Side-chain replacements in a minibinder against the antiterminator LoaP

The target was the antiterminator LoaP from an unclassified Paenibacillus, or possibly one domain of it, with the sequence: MNWYVIYVQTGYEEIVQRYIKYKYQGEYTTLTPKRMLFEKRDGKYVSVIRKMFPGYVFIQYNMDNYSYHLINDLPKVRKILCNGLDFIHVDADEMNPILDLLDTNGIIGDSAAKMNAATTEFISGPLKGREHLICKINKHTRRAKIRLELLGETKMIDLGFKLDGML

The starting design was a 65-residue minibinder with the sequence: MTIKERIEEIEKELPEIKEEIKEFVKEFKEQGDDEEADDVYDFGMMVYREMEKILIELKKELAKQ

Predicted complex (target, then binder):
């Protein structure tokens, strides 16, 4: 069963998910991927949850013309990605890495790392065993930038991590 | 999923969406986007009322059993 992208007005992703769930009696599975980050607020770092893909709601269904119109005609939905009459699905090799990072709540949590001047080693969390995704580590902001592919485009996403000692 | 289980799920999720709507409104207001804050409140509450309507219909259906 394929995944598709619903493009929605930014800021309305979760509300659109609930609307789809209840209006269509749970027939559609939807996802708004999120990740935990550290952000500086009032002079100190706090943990926050941010959307990975603002304006995107992922939907899993055997998409047909009927279901397309049911979803596409909803308020705050801008479009379902398609090429004419062909619905554009997310390839499994793009979707599965995203799904593998998410917890049961659709959130990529913080990883834990040990570091020295030359080396960062992830000891737990979503980044452990997925270091090949990482392009850059910022020790100051506690962020690892990963590279993902989505709809044939490279997406650069920051994920949060905690320092849990020295190597 | 039974009618009772659907009722319980909606009763759990109604306060959750209400809290989420408040958070979304707060986020838009903090960005100075007061019109978007009003719009997200109106849309969010429309969804909330749709969930309440479904809940009422499920309770009527359960009472018929």
């Amino acid at each position: 069963m394929n995944w598709y992208v619903i493009y929605v007005q930014t800021g309305y992703e979760e509300i659109v998910q609930r609307y789809i769930k209840y209006k269509y009696q749970g027939e559609y599975t939807t996802l708004t991927p999120k990740r935990m980050l550290f952000e500086k607020r009032d002079g100190k770092y706090v943990s926050v949850i941010r959307k990975m893909f603002p304006g995107y709601v992922f939907i899993q269904y055997n998409m047909d013309n009927y279901s397309y119109h049911l979803i596409n005609d909803l308020p705050k939905v801008r479009k379902i990605l398609c090429n004419g009459l062909d619905f554009i699905h997310v390839d499994a090799d793009e979707m599965n890495p995203i799904l593998d990072l998410l917890d049961t709540n659709g959130i990529i949590g913080d990883s834990a790392a040990k570091m020295n001047a030359a080396t960062t080693e992830f000891i737990s969390g979503p980044l452990k065993g997925r270091e090949h995704l990482i392009c850059k580590i910022n020790k100051h902001t506690r962020r690892a930038k990963i590279r993902l592919e989505l709809l044939g485009e490279t997406k650069m996403i920051d994920l949060g991590f905690k320092l849990d000692g020295m190597l | 999923m039974t009618i009772k289980e659907r009722i319980e799920e909606i009763e759990k999720e109604l306060p959750e969406i209400k809290e989420e709507i408040k958070e979304f409104v707060k986020e838009f207001k903090e960005q100075g986007d007061d019109e978007e804050a009003d719009d997200v409140y109106d849309f969010g509450m429309m969804v909330y009322r749709e969930m309440e309507k479904i809940l009422i219909e499920l309770k009527k259906e359960l009472a018929k059993q």

The structures and binding effects described here, however plausible, were all computed and not measured.

In the first design, binder Arg6 to Met, the predicted hold on the target was weaker. Arg6, in the first helix, had only grazed target Gln25, and the variant could not be placed on the target with confidence. So marginal a contact did not explain the loss. The starting design remained the incumbent, the best so far and the parent of the next design.

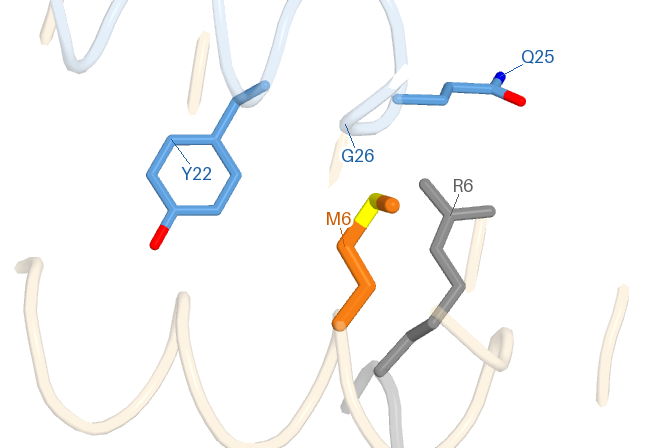
Binder Arg6 to Met, with the old side chain in gray, the new one in orange, and target Tyr22, Gln25 and Gly26 in blue. These views use one predicted model apiece and draw its polar contacts as dashes; the text follows the consensus of the predictions, so the two can differ.

The next replacement was Phe28 to Tyr, and modelled binding worsened. Phe28, also in the first helix, had lightly brushed target Thr10 and Gly11. Tyrosine adds only a hydroxyl, but no reliable arrangement of the complex emerged to show its effect, and it was not kept.

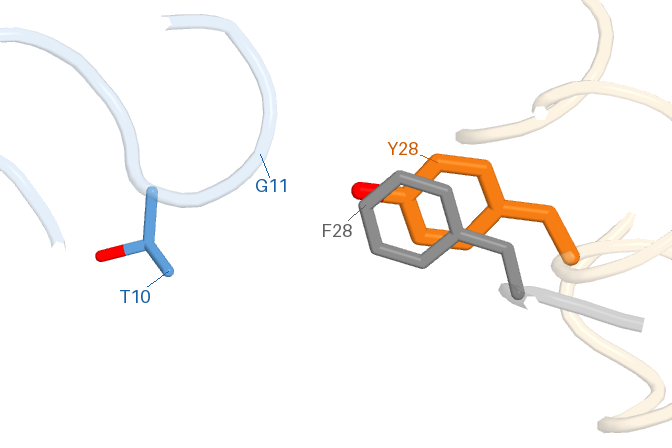
Binder Phe28 to Tyr beside target Thr10 and Gly11.

Introducing Gly44 to Glu into the binder's second helix greatly lowered its predicted affinity. Gly44 had lain just within reach of target Ile15. The variant had no dependable binding mode, but a charged side chain would plausibly have been crowded and poorly solvated against that hydrophobic residue. Glycine stayed.

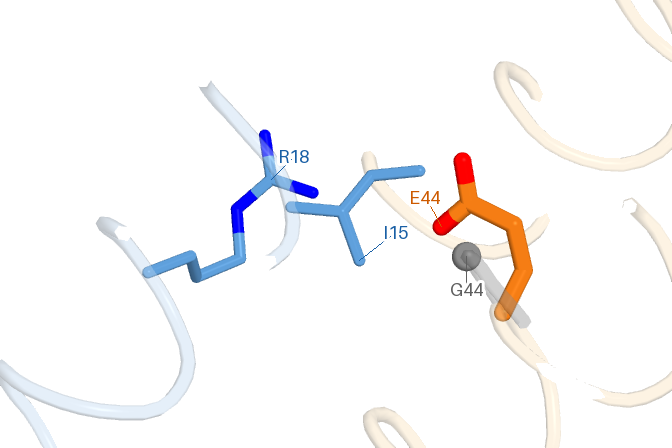
Binder Gly44 to Glu near target Ile15 and Arg18.

Checked in silico, Glu16 to Ala looked like a downgrade from the incumbent. Glu16 had formed a salt bridge from the first helix to target Arg18, as had binder Glu13 and Glu20. Alanine cannot pair with a charge, which may be why the variant found no definite position.

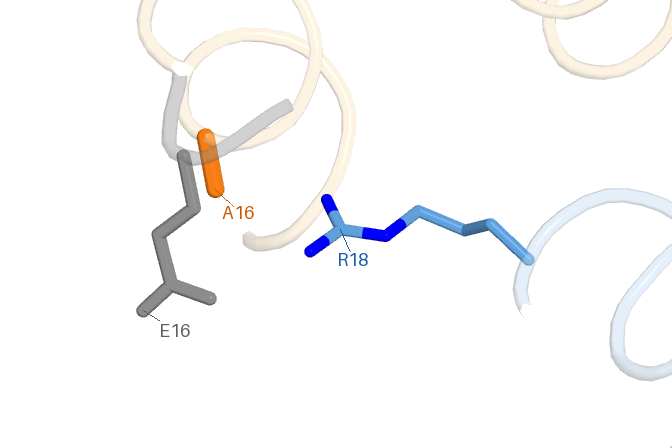
Binder Glu16 to Ala opposite target Arg18.

In the Asp39 to Glu variant, the binder's computed hold was weaker. Asp39, in the second helix, had made a hydrogen bond to target Tyr12 and a salt bridge with target Lys76. The new contacts were uncertain, but since the charge was conserved, the extra length was the likelier cause.

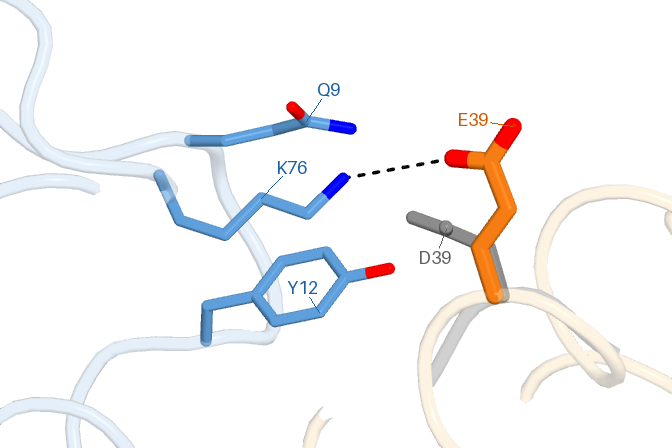
Binder Asp39 to Glu with target Gln9, Tyr12 and Lys76.

For Phe43 to Ser, the predicted consequence was poorer binding. The ring had projected from the second helix to lie against target Tyr12, Ile15, Val16, Tyr19, Pro75 and Lys76. A small, polar serine probably left this largely nonpolar pocket unfilled, although the variant's placement was too doubtful to confirm it.

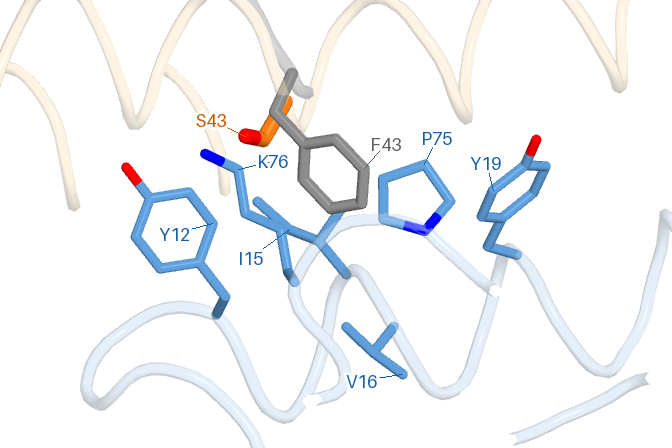
Binder Phe43 to Ser, laid onto the earlier design's pose, among target Tyr12, Ile15, Val16, Tyr19, Pro75 and Lys76.

Introducing Glu16 to Gln lowered the expected affinity, and no trustworthy complex resulted. Glutamine is about the size of glutamate but cannot form its salt bridge with target Arg18. Together with the alanine design, this suggested that the charge itself mattered.

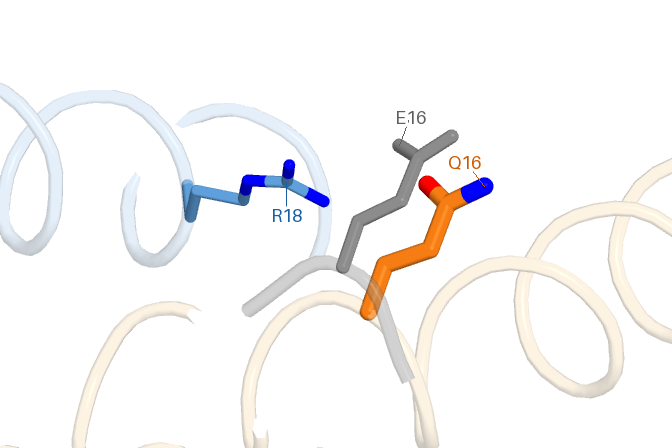
Binder Glu16 to Gln opposite target Arg18.

On computation, Phe43 to Leu appeared a severe downgrade, with no well-defined fit to the target. Leucine is hydrophobic, so the pocket around target Tyr12 and Tyr19 seemed to need the breadth of an aromatic ring as well. The contacts did not explain why leucine fared worse than serine.

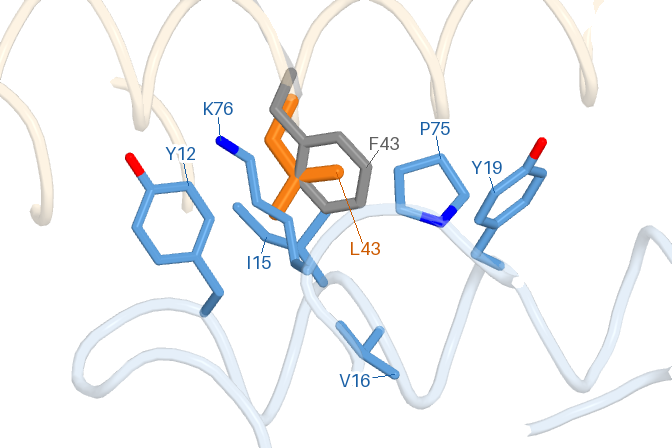
Binder Phe43 to Leu, laid onto the earlier design's pose, among target Tyr12, Ile15, Val16, Tyr19, Pro75 and Lys76.

In the Asp39 to Trp variant, the modelled hold was far weaker, and the binder's position was unresolved. Tryptophan removed the charge that had paired with target Lys76 and added bulk that may have crowded target Tyr12. The starting design was still the incumbent.

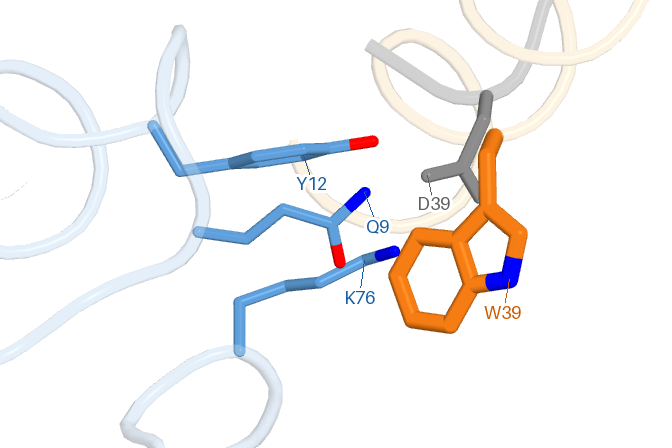
Binder Asp39 to Trp with target Gln9, Tyr12 and Lys76.

The next replacement was Phe24 to Leu, and predicted binding improved greatly. From the first helix, phenylalanine had rested against target Glu14 and Ile15, whereas leucine lay against the target loop at Gly11 and Tyr12. Elsewhere, binder Asp39 lost its hydrogen bond to Tyr12. The smaller, branched side chain may have let the helix settle against the loop well enough to outweigh that loss. This design became the incumbent.

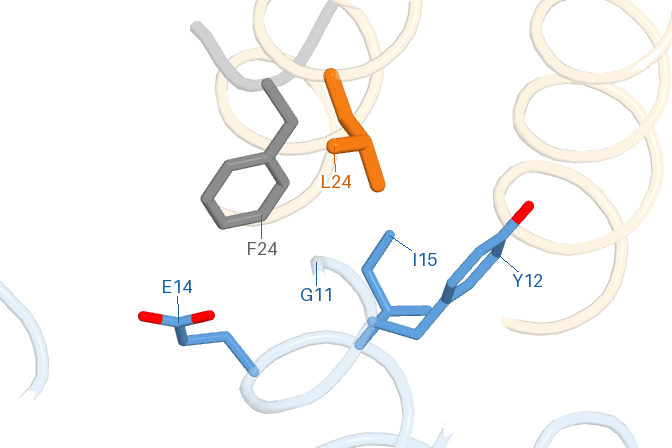
Binder Phe24 to Leu with target Gly11, Tyr12, Glu14 and Ile15.

Introducing Glu50 to Leu into the new incumbent sharply lowered its computed affinity. Glu50, in the second helix, had made no consistent contact, but leucine met target Ile88 and Leu151, with the binder docked differently. Added hydrophobic surface may have encouraged a competing arrangement, and glutamate was retained.

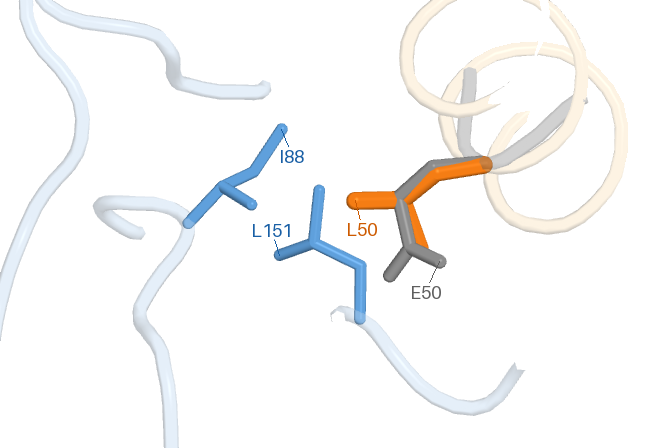
Binder Glu50 to Leu, with the old binder laid onto the new pose, near target Ile88 and Leu151.

Checked in silico with Leu24 now present, Phe28 to Tyr looked about neutral. Phenylalanine had no persistent contact in the incumbent, and tyrosine only skimmed target Gln9 and Thr10. The replacement was not adopted, but the contrast with its earlier result suggested that its effect depended on the neighbouring residue at position 24.

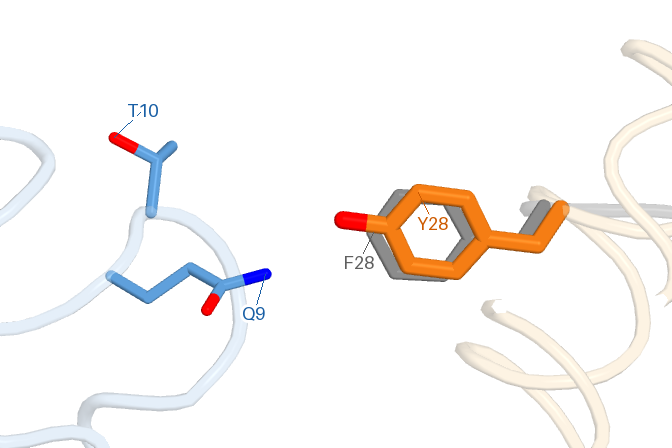
Binder Phe28 to Tyr beside target Gln9 and Thr10.

In the Glu36 to Pro variant, the predicted hold was weaker. In the incumbent, Glu36 had hydrogen-bonded to target Gln9 and Tyr12 and formed a salt bridge with target Lys76, whereas proline scarcely reached Tyr12. Binder Asp39 regained its hydrogen bond to Tyr12, but binder Leu24 lost contact with target Gly11. The recovered bond apparently did not make up for these losses.

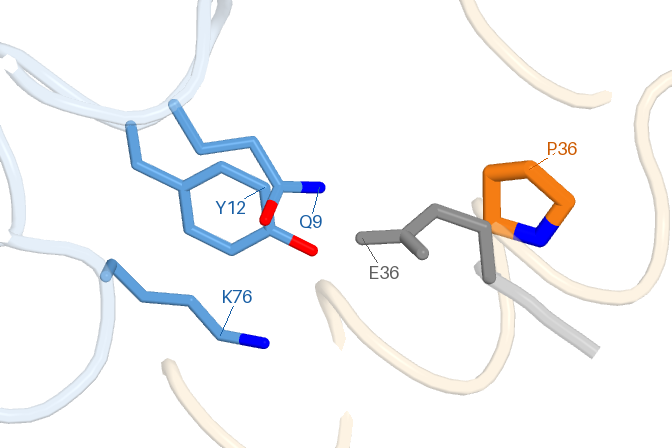
Binder Glu36 to Pro with target Gln9, Tyr12 and Lys76.

For Glu36 to Ile, the modelled consequence was again poorer binding. Isoleucine also merely grazed target Tyr12, with the same changes at binder Asp39 and Leu24, and the backbone hydrogen bond from binder Val40 to Tyr12 disappeared too. The shared outcome pointed to the missing polar contacts more than to proline's backbone constraints. Glu36 stayed.

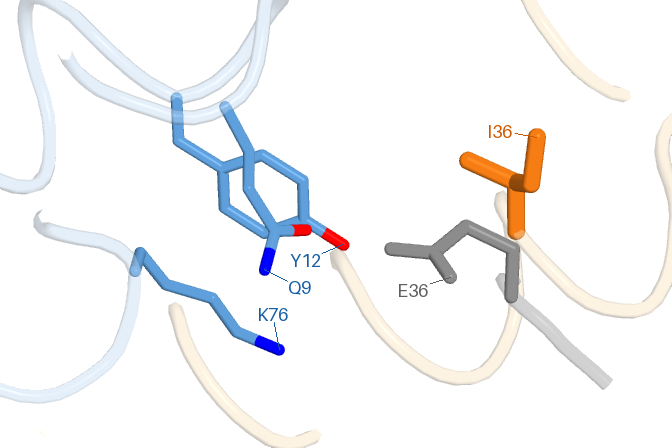
Binder Glu36 to Ile with target Gln9, Tyr12 and Lys76.

Introducing Met46 to Ile into the second helix lowered the expected affinity. Both side chains lay against target Tyr19, so the contacts alone gave no explanation. Flexible methionine, which was retained, may have followed the ring more closely than the β-branched isoleucine could.

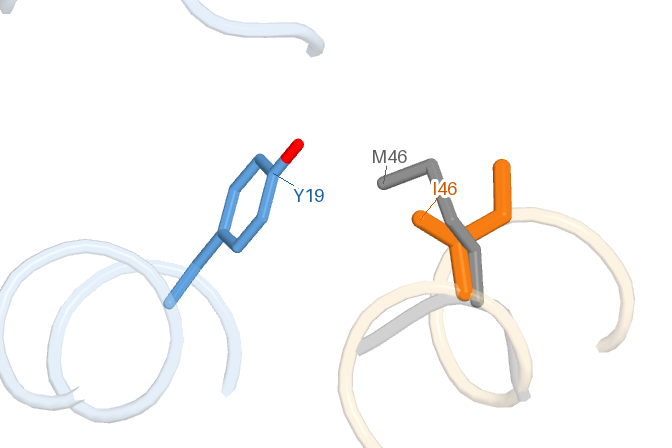
Binder Met46 to Ile against target Tyr19.

On computation, Val40 to Ala appeared an upgrade. Alanine, in the second helix, preserved both the backbone hydrogen bond and the packing with target Tyr12. New contacts arose along the first helix, where binder Ile17 met target Ile15, binder Glu20 met target Glu14, and binder Phe28 met Tyr12. Trimming the side chain probably let the binder sit closer, and this design became the incumbent.

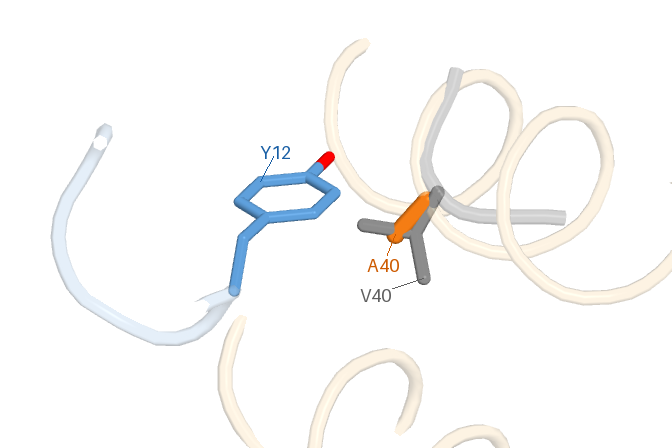
Binder Val40 to Ala against target Tyr12.

In the Ile54 to Val variant, the predicted hold was essentially unchanged. Valine still reached target Tyr22 from the second helix, which may explain the tolerance, although binder Ile17 lost its contact with target Ile15. The incumbent was kept.

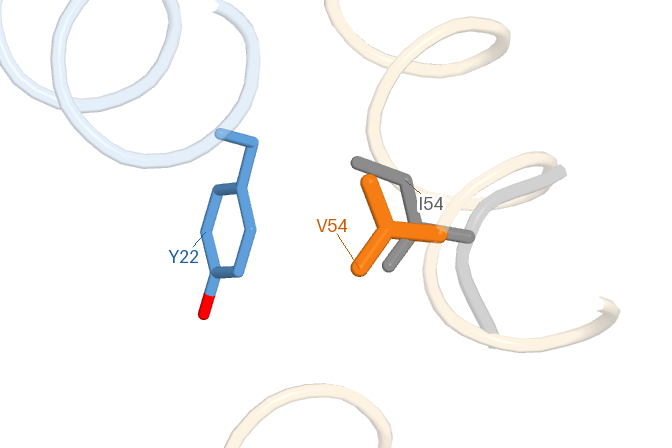
Binder Ile54 to Val against target Tyr22.

The best design overall carried Phe24 to Leu and Val40 to Ala, had a confidently modelled interface, and was predicted to bind far better than the start. Its sequence was: MTIKERIEEIEKELPEIKEEIKELVKEFKEQGDDEEADDAYDFGMMVYREMEKILIELKKELAKQ

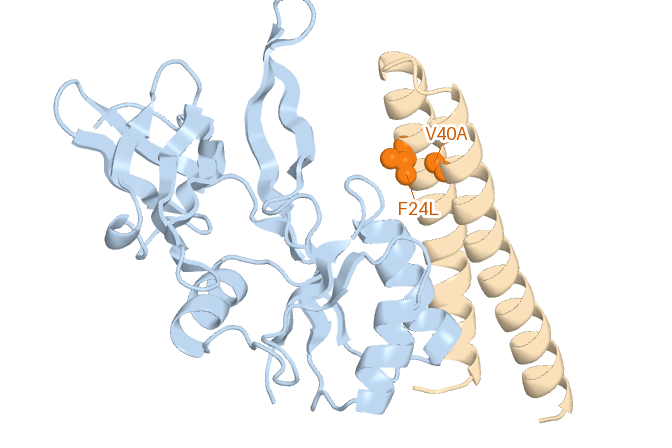
The final complex, with the target in pale blue, the binder in pale orange, and the replaced side chains, Leu24 and Ala40, as orange spheres.

Taken together, the predictions favored a binder whose two helices covered the target helix from Glu14 to Tyr22 and the adjoining loops. An acidic face met the target's basic residues, with binder Glu9 and Glu13 pairing with Lys21, and binder Glu13, Glu16 and Glu20 with Arg18. Beside it lay a hydrophobic face, built on an aromatic Phe43 in the pocket between target Tyr12 and Tyr19 and supported by binder Ile17, Met46 and Val47. Binder Ile10, Met51 and Ile54 gathered around target Tyr22. Near target Tyr12, smaller nonpolar side chains were preferred, leucine at binder position 24 and alanine at 40.

The predictions disfavored neutralizing binder Glu16, removing the ring of Phe43, branching position 46, placing a large charged residue at Gly44, or making Glu50 hydrophobic. They also favored keeping Arg6, for reasons that were unclear, and the acidic Glu36 and Asp39 near target Lys76, although neither acid was among the steady contacts of the final complex.